# Side-chain changes in a minibinder for chorismate mutase

The target is chorismate mutase from Bacillales.

Target sequence: MNRMPFEQPTEHYDERISSIDEQLCALVRQRKDISADNPGVPPEDAISKWALKYNLYEELLRTLFTSMRMEDFFKPRVEPTGFRKHLSVLKMVEQDDQVYSVTVIRQYENASVIQLHVDWEEARDIPMDEHHHKSFELFLGEPYDCWQDGSSGTTGHCTYHFIVSPPLPDDISSMDLVFKEYHEPFKENPTGSEIVIQIE

Starting binder sequence: SVDEYMNSRNRQLYNEAKSAIDYIEKMDPTDEQKARLEELKQMLDEADEKAKQGYDPEIIQQALLMILVLLRVLLDRVRAN

A model of the two together, with the target as the first chain:
């Protein structure tokens, strides 16, 4: 296990299965289309039944279907290059005893970078790690792809970093930044909290 | 820090894996599940070391994605406890 992910790609391929592999790709597409991009994963008893029927390992099948559920993690992401300028935002919202703010947007030739700052009053009953297990999604609508690059924090303060592609227009006065909060890894369980920063 | 030798995409995948590990540890996994988690932590550490050594970023990305899928499988198992 420990060494398999770092092995060099093999040059071996049995060309006799090429048409089968193409059919696998077509089935993946069909699975997405029928399910409207929400296929889920098969129940455990179906995986066990198919593993037995086709003489395959259950863990292989489980891993196969899980990887397709996690498709978003395979999406190519843009690396910001060619810094251009800062756009002034300077907006804040108070919500749920926290202050959410965006001060500037960094414009690059291929992307925009946005930082969401979250500030709260220190209290003995709010542990620091609770804030580290939260994540946000940024929603700007079409055509923008937004992803969280990372986060950092100290006591009473956390910053979430977002990359936006294609870059935002230099005139952002009509845009809203919508941040949706999630509890768990893999962005599965929205908290129900939504923070809107109106640029105006 | 990983910022110095990982591109933004690989750094995000690495940090997601770290977050998932922390979350699973807090869910009271069984001893068998803890052993599996330690294997995945070691794979993540190796990905970090290989990235520091200058391995091809695409090879590192593939390893991180595999680790994330395996962490997701483990998380689903721990949730079923």
């Amino acid at each position: 296990m420990n060494r398999m992910p770092f092995e060099q790609p093999t040059e071996h391929y049995d060309e006799r299965i090429s048409s089968i592999d193409e059919q696998l790709c077509a089935l993946v597409r069909q699975r997405k289309d029928i399910s409207a991009d929400n296929p889920g994963v098969p129940p455990e008893d179906a995986i066990s039944k198919w593993a037995l029927k086709y003489n395959l390992y259950e863990e292989l099948l489980r891993t196969l279907f899980t990887s397709m559920r996690m498709e978003d993690f395979f999406k190519p992401r843009v690396e910001p290059t060619g810094f251009r300028k800062h756009l002034s935002v300077l907006k804040m919202v108070e919500q749920d005893d926290q202050v959410y703010s965006v001060t500037v947007i960094r414009q690059y030739e291929n992307a925009s970078v946005i930082q969401l700052h979250v500030d709260w009053e220190e209290a003995r009953d709010i542990p620091m790690d609770e804030h580290h297990h939260k994540s946000f999604e940024l929603f700007l609508g079409e055509p923008y792809d937004c992803w969280q690059d990372g986060s950092s924090g100290t006591t009473g303060h956390c910053t979430y970093h977002f990359i936006v592609s294609p870059p935002l227009p230099d005139d952002i006065s009509s845009m809203d930044l919508v941040f949706k909060e999630y509890h768990e890894p893999f962005k599965e369980n929205p908290t129900g909290s939504e923070i809107v920063i109106q640029i105006e | 820090s990983v910022d110095e030798y990982m591109n933004s995409r690989n750094r995000q995948l690495y940090n997601e894996a770290k977050s998932a590990i922390d979350y699973i540890e807090k869910m009271d996994p069984t001893d068998e599940q803890k052993a599996r988690l330690e294997e995945l932590k070691q794979m993540l550490d190796e990905a970090d070391e290989k990235a520091k050594q200058g391995y091809d970023p695409e090879i590192i990305q593939q390893a991180l994605l595999m680790i994330l899928v395996l962490l997701r499988v483990l998380l689903d198992r721990v949730r079923a406890n």

None of these binders has been made or tested, and every structure and binding effect described here is computed.

## Helix 1 and the far end of helix 3

Trial 1 changes Q to D at position 12, in binder helix 1. Against the parent sequence, meaning the best design so far, the predicted outcome is a wash. Q12 packs against target W147 and D149, whereas D12 forms a salt bridge with target R77. Binder Y23 also loses its hydrogen bond to target E184, so gains and losses may cancel. The change is not kept.

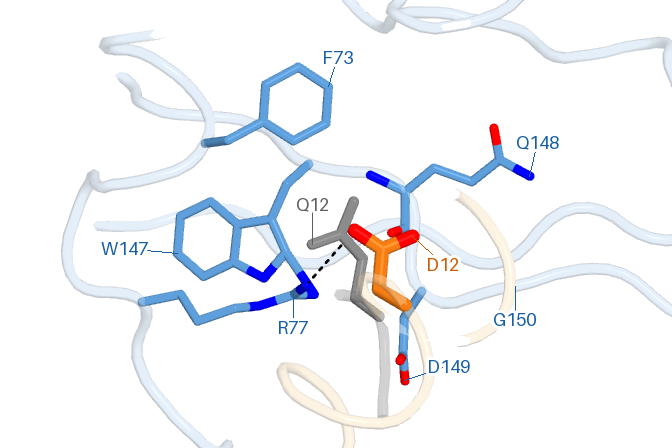
Q to D at position 12, with the old side chain in gray, the new one in orange and target residues including R77, W147 and D149 in blue. Only one of the repeated predictions is pictured each time, with dashes for its possible hydrogen bonds; the text follows the consensus of the predictions, so the two can differ.

Trial 2 examines K to L at position 26, further along helix 1. Predicted binding is essentially unaffected. A hydrogen bond to target H133 gives way to nonpolar contact with the same residue, which suggests that the bond is dispensable. K26 stays.

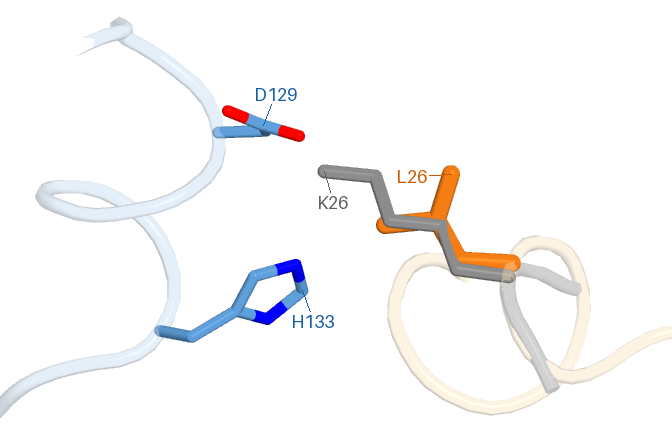
K to L at position 26, beside target D129 and H133.

For trial 3, consider Q to T at position 12. Modelled affinity is neither raised nor lowered. The shorter threonine gives up the packing against target W147 and D149, but its hydroxyl hydrogen-bonds to D149, apparently an even exchange. Q12 stays.

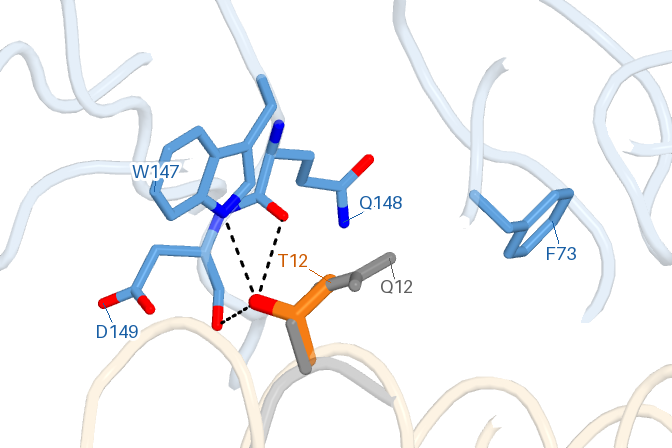
Q to T at position 12, near target W147, Q148 and D149.

In trial 4, the call for R to D at position 77, in binder helix 3, is that predicted binding is flat. The arginine forms a salt bridge with target E59 but also lies near the positive target R62, while the aspartate makes no lasting contact. Attraction and repulsion may have been roughly balanced. The parent sequence is unchanged.

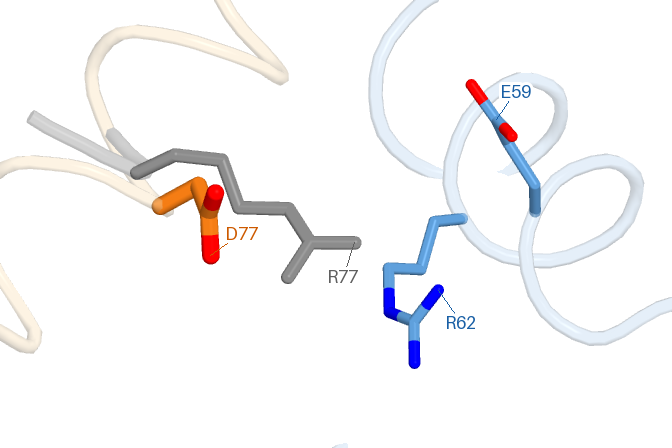
R to D at position 77, with target E59 and R62.

## The target's N-terminal loop

Trial 5 changes M for A at position 63, in helix 3, and the predicted outcome against the parent sequence is even. A63 rests against target P5 and F6, whereas M63 touches only F6, and binder E46 loses its own contact with F6. Extra nonpolar length alone seems to add little, and the methionine is not kept.

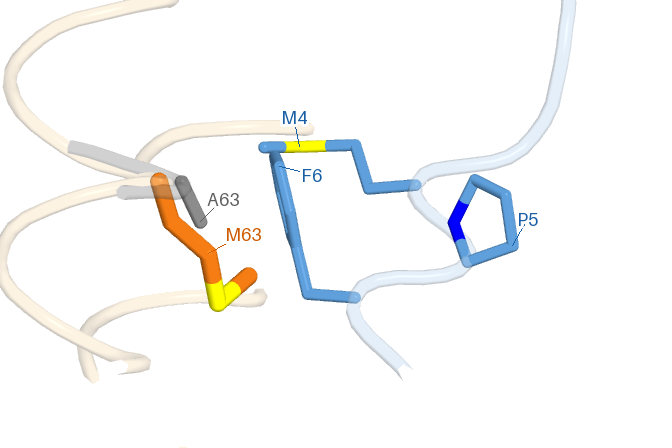
A to M at position 63, beside target M4, P5 and F6.

Trial 6 examines A to H at position 63. Binding is predicted to be enhanced. The histidine packs against target M4 and F6 and hydrogen-bonds to the backbone of P5, while binder I59 and I60 also come into contact with F6. A ring that can both pack and bond to exposed backbone probably suits this loop better than alanine or methionine does. H63 enters the parent sequence.

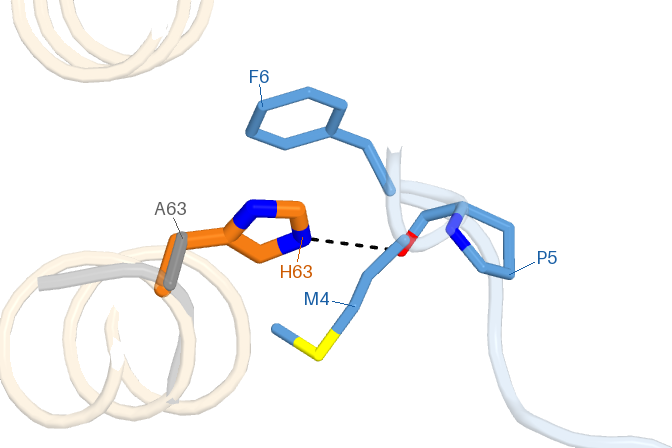
A to H at position 63, beside target M4, P5 and F6.

For trial 7, consider D to E at position 56, in the binder loop before helix 3. Expected affinity is lowered. D56 hydrogen-bonds to target Q8, but E56 holds no stable contact, and binder Q12 loses its packing against target D149. Since the charge is the same, the likely cause is that the longer side chain misplaces the carboxylate. D56 stays.

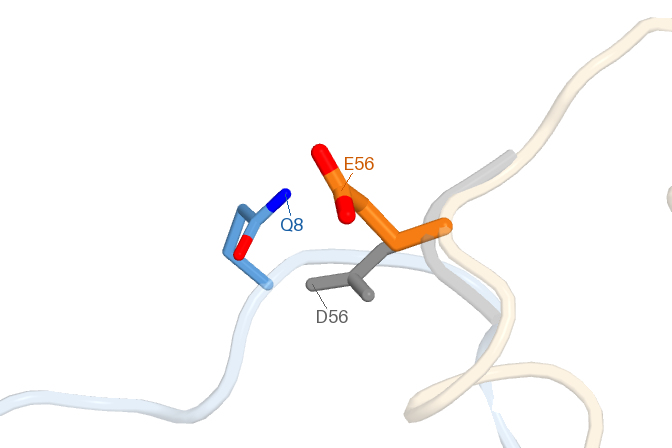
D to E at position 56, with target Q8.

## Contacts spread across the helices

Trial 8 combines K to F at position 26 with L to W at position 71, in helix 3, and predicted binding is sharply down. K26 only grazes target D129 and H133 in the parent sequence, and F26 makes no lasting contact. W71 packs against target F186, which L71 merely brushes. However, binder R72 loses F186, binder E16 shifts from target F73 to F186, and binder R11 loses its salt bridge to target D149. The added bulk may disturb neighboring contacts, but neither change can be blamed individually, and both are dropped.

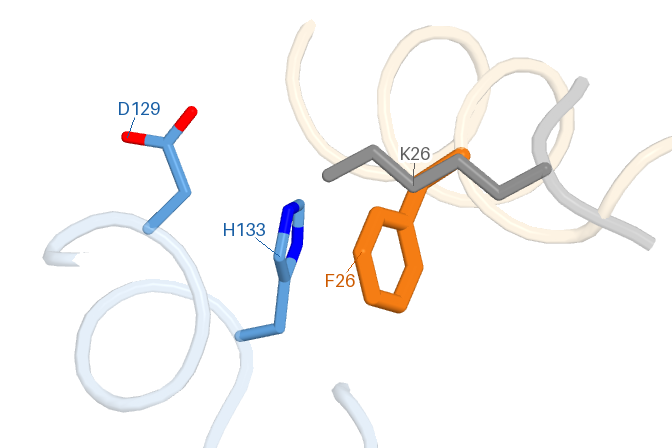
K to F at position 26, near target D129 and H133.

Trial 9 pairs R to E at position 9, in helix 1, with R to K at position 36, in helix 2. The predicted outcome is a loss. R9 hydrogen-bonds to the backbone of target F73, bonds to target E79 through its own backbone, and packs against target W147 and the like-charged R77. E9 instead packs against target P76 and R77 and bonds to the R77 backbone. At position 36, a glancing contact with target E59 disappears. Reversing the charge at position 9 brings no net benefit in this pairing, although the separate effects are unknown. Neither change is kept.

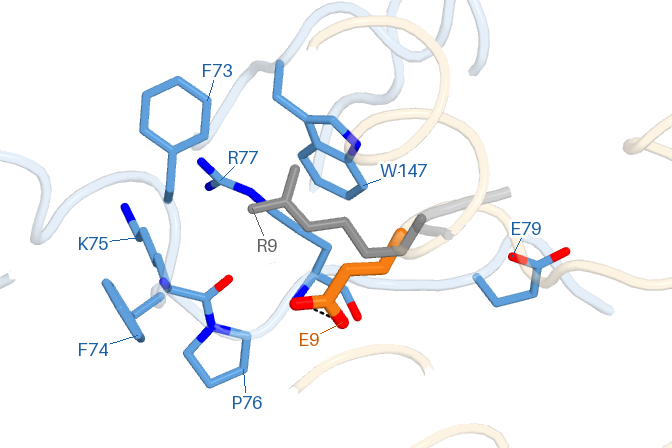
R to E at position 9, with target F73 through R77, E79 and W147.

Trial 10 examines I to L at position 60, in helix 3. Modelled binding is diminished. Both isomers pack against target F6, but with leucine present, binder I59 moves from F6 to target P9 and binder M43 picks up target R3. The branching of isoleucine may therefore help hold the fit around F6. I60 stays.

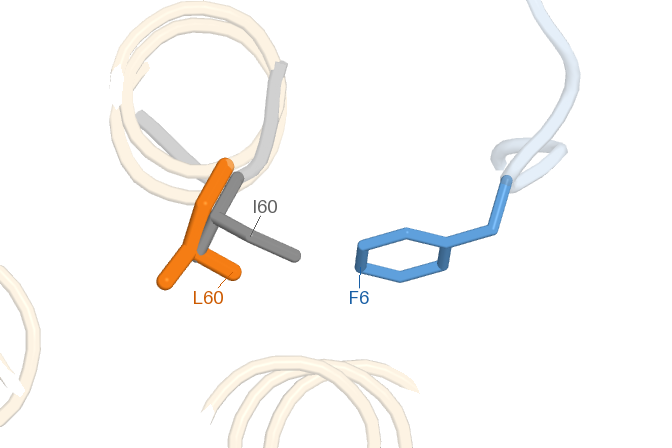
I to L at position 60, against target F6.

For trial 11, consider Q to I at position 42, in helix 2, together with R to D at position 72, in helix 3. Predicted affinity is lowered. Neither residue at position 42 has a persistent target contact. R72 forms a salt bridge with target E188 and lies near the positive target R69. D72 reverses this, pairing with R69 and facing the negative E188, while still packing against target T66, M70 and F186. The exchange may be unfavorable, but an indirect effect of I42 cannot be excluded. Both changes are dropped.

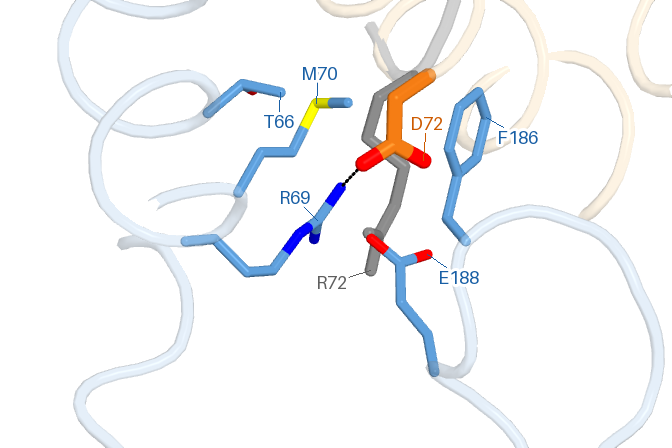
R to D at position 72, among target T66, R69, M70, F186 and E188.

## Helix 1 and the surrounding target loops and strand

Trial 12 combines R to Q at position 9 with R to K at position 79, at the end of helix 3, and predicted binding is up. Q9 hydrogen-bonds to the backbone of target K75 and R77 and packs against P76 and R77, without arginine's like-charge repulsion. K79 forms a salt bridge with target E184, whereas R79 only skims target E188 and N189. Helix 1 also gains contacts from S8, L13 and N15 to target W147, F73 and the D149 backbone, respectively. This trial cannot divide the credit, and both changes enter the parent sequence.

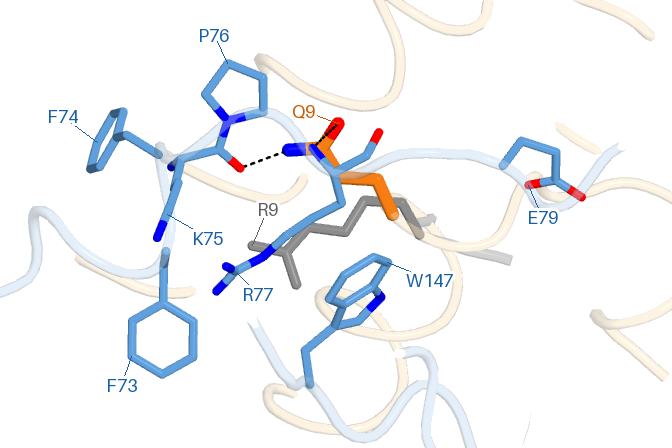
R to Q at position 9, with target F73 through R77, E79 and W147.

Trial 13 changes N to F at position 15, in helix 1, and the predicted outcome is a gain. The hydrogen bond to the target D149 backbone is replaced by ring packing against D149 and G150, and binder S8 and R11 also pack against D149. Glycine has no side chain, so it plausibly leaves a flat patch of strand for the ring to cover. This appears to outweigh the lost contacts of binder Y23 and V69 with target E184 and F74, a hydrogen bond and a packing contact respectively. F15 is carried forward.

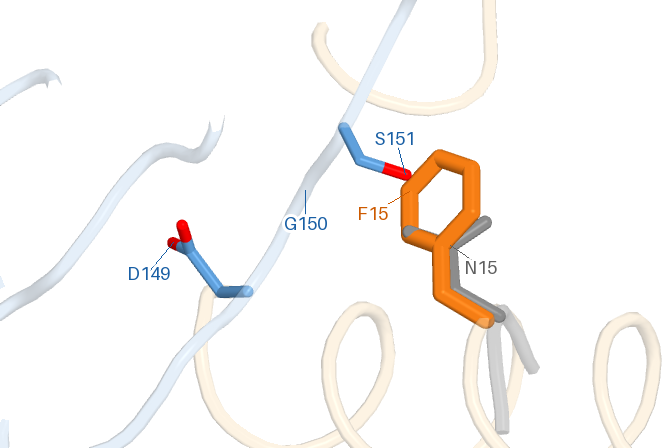
N to F at position 15, over target D149, G150 and S151.

Trial 14 examines Q to R at position 9, which restores the starting residue. Binding is predicted to be greatly diminished. The bonds to the backbone of target K75 and R77 vanish, and the arginine makes only marginal contact with target P76, R77, E79 and W147. Binder S8 loses its bond to W147, and both S8 and R11 lose their packing against target D149. This single change shows that Q9 matters in the present parent sequence, probably because a neutral amide can bond to the loop backbone without repelling target R77. Q9 stays.

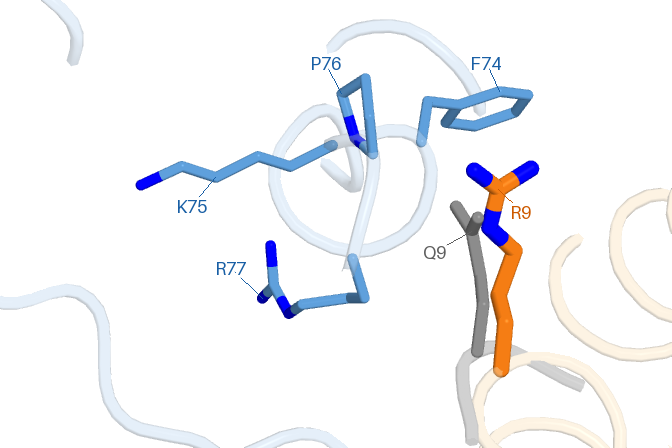
Q to R at position 9, beside target F74, K75, P76 and R77.

For trial 15, consider Q to E at position 12 with Y to W at position 23, both in helix 1. Expected affinity is lowered. E12 keeps the packing against target Q148 but loses glutamine's contact with W147 and hydrogen bond to target R77. W23 retains tyrosine's contacts with target E184 and P185 and extends to H133 and H183. Binder S8 and R11 again stop packing against target D149. Losses along the strand may outweigh the larger ring's reach, but the changes are not tested separately, and neither is kept.

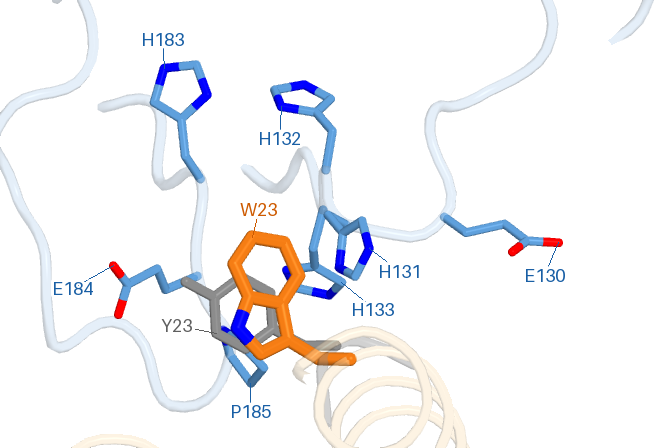
Y to W at position 23, between target E130 through H133 and H183 through P185.

In trial 16, the call for L to F at position 13, in helix 1, is that predicted binding is down. Both residues pack against target F73. With the larger ring, binder F15 gains contact with target Q148 and S151, but binder S8 loses its hydrogen bond to target D149 and binder Q9 loses target P76. The added bulk may nudge helix 1 out of position. L13 stays.

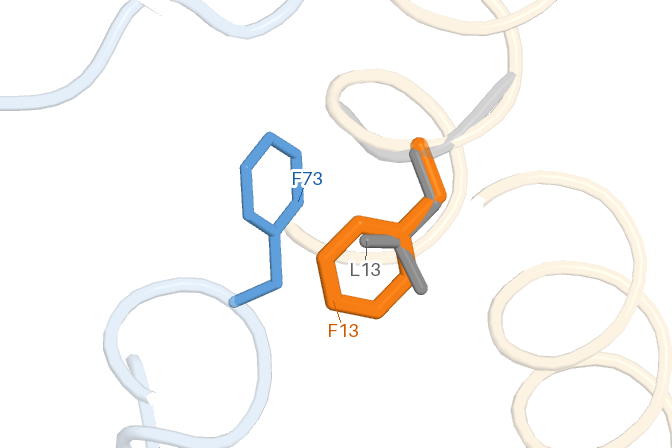
L to F at position 13, against target F73.

## The resulting interface

The best design comes from trial 13 and carries R to Q at position 9, N to F at 15, A to H at 63 and R to K at 79. It is predicted to bind far better than the starting binder, and its interface is modelled with confidence.

Final binder sequence: SVDEYMNSQNRQLYFEAKSAIDYIEKMDPTDEQKARLEELKQMLDEADEKAKQGYDPEIIQQHLLMILVLLRVLLDRVKAN

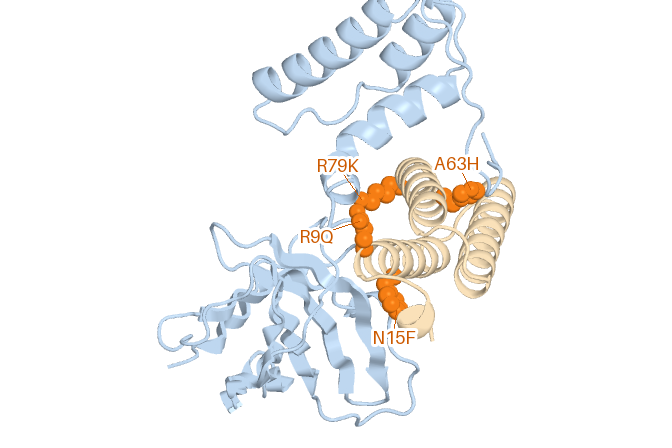
The final complex, with the target in pale blue, the binder in pale orange and the side chains that differ from the start as orange spheres.

In helix 1, the predictions favor a neutral amide at position 9 for the backbone of target K75 and R77, leucine at 13 against target F73, and an aromatic ring at 15 over target D149 and G150. At the target's N-terminal loop, they favor histidine at binder position 63, isoleucine at 60 against target F6, and a short acid at 56 for target Q8.

The rest of helix 3 supplies nonpolar contacts, never varied here, from L65, L68, V69, V73 and L75 to the target helix around T66 and F73 and to F186. Binder R72 and K79 pair with target E188 and E184, though their individual value is not isolated. Binder positions 12, 26 and 77 each tolerate at least one substitution without predicted benefit.

The predictions argue against arginine at position 9, phenylalanine at 13, glutamate at 56 and leucine at 60. They also suggest caution with bulky rings at 23, 26 and 71 and acids at 9 and 72, although these appear only in paired changes.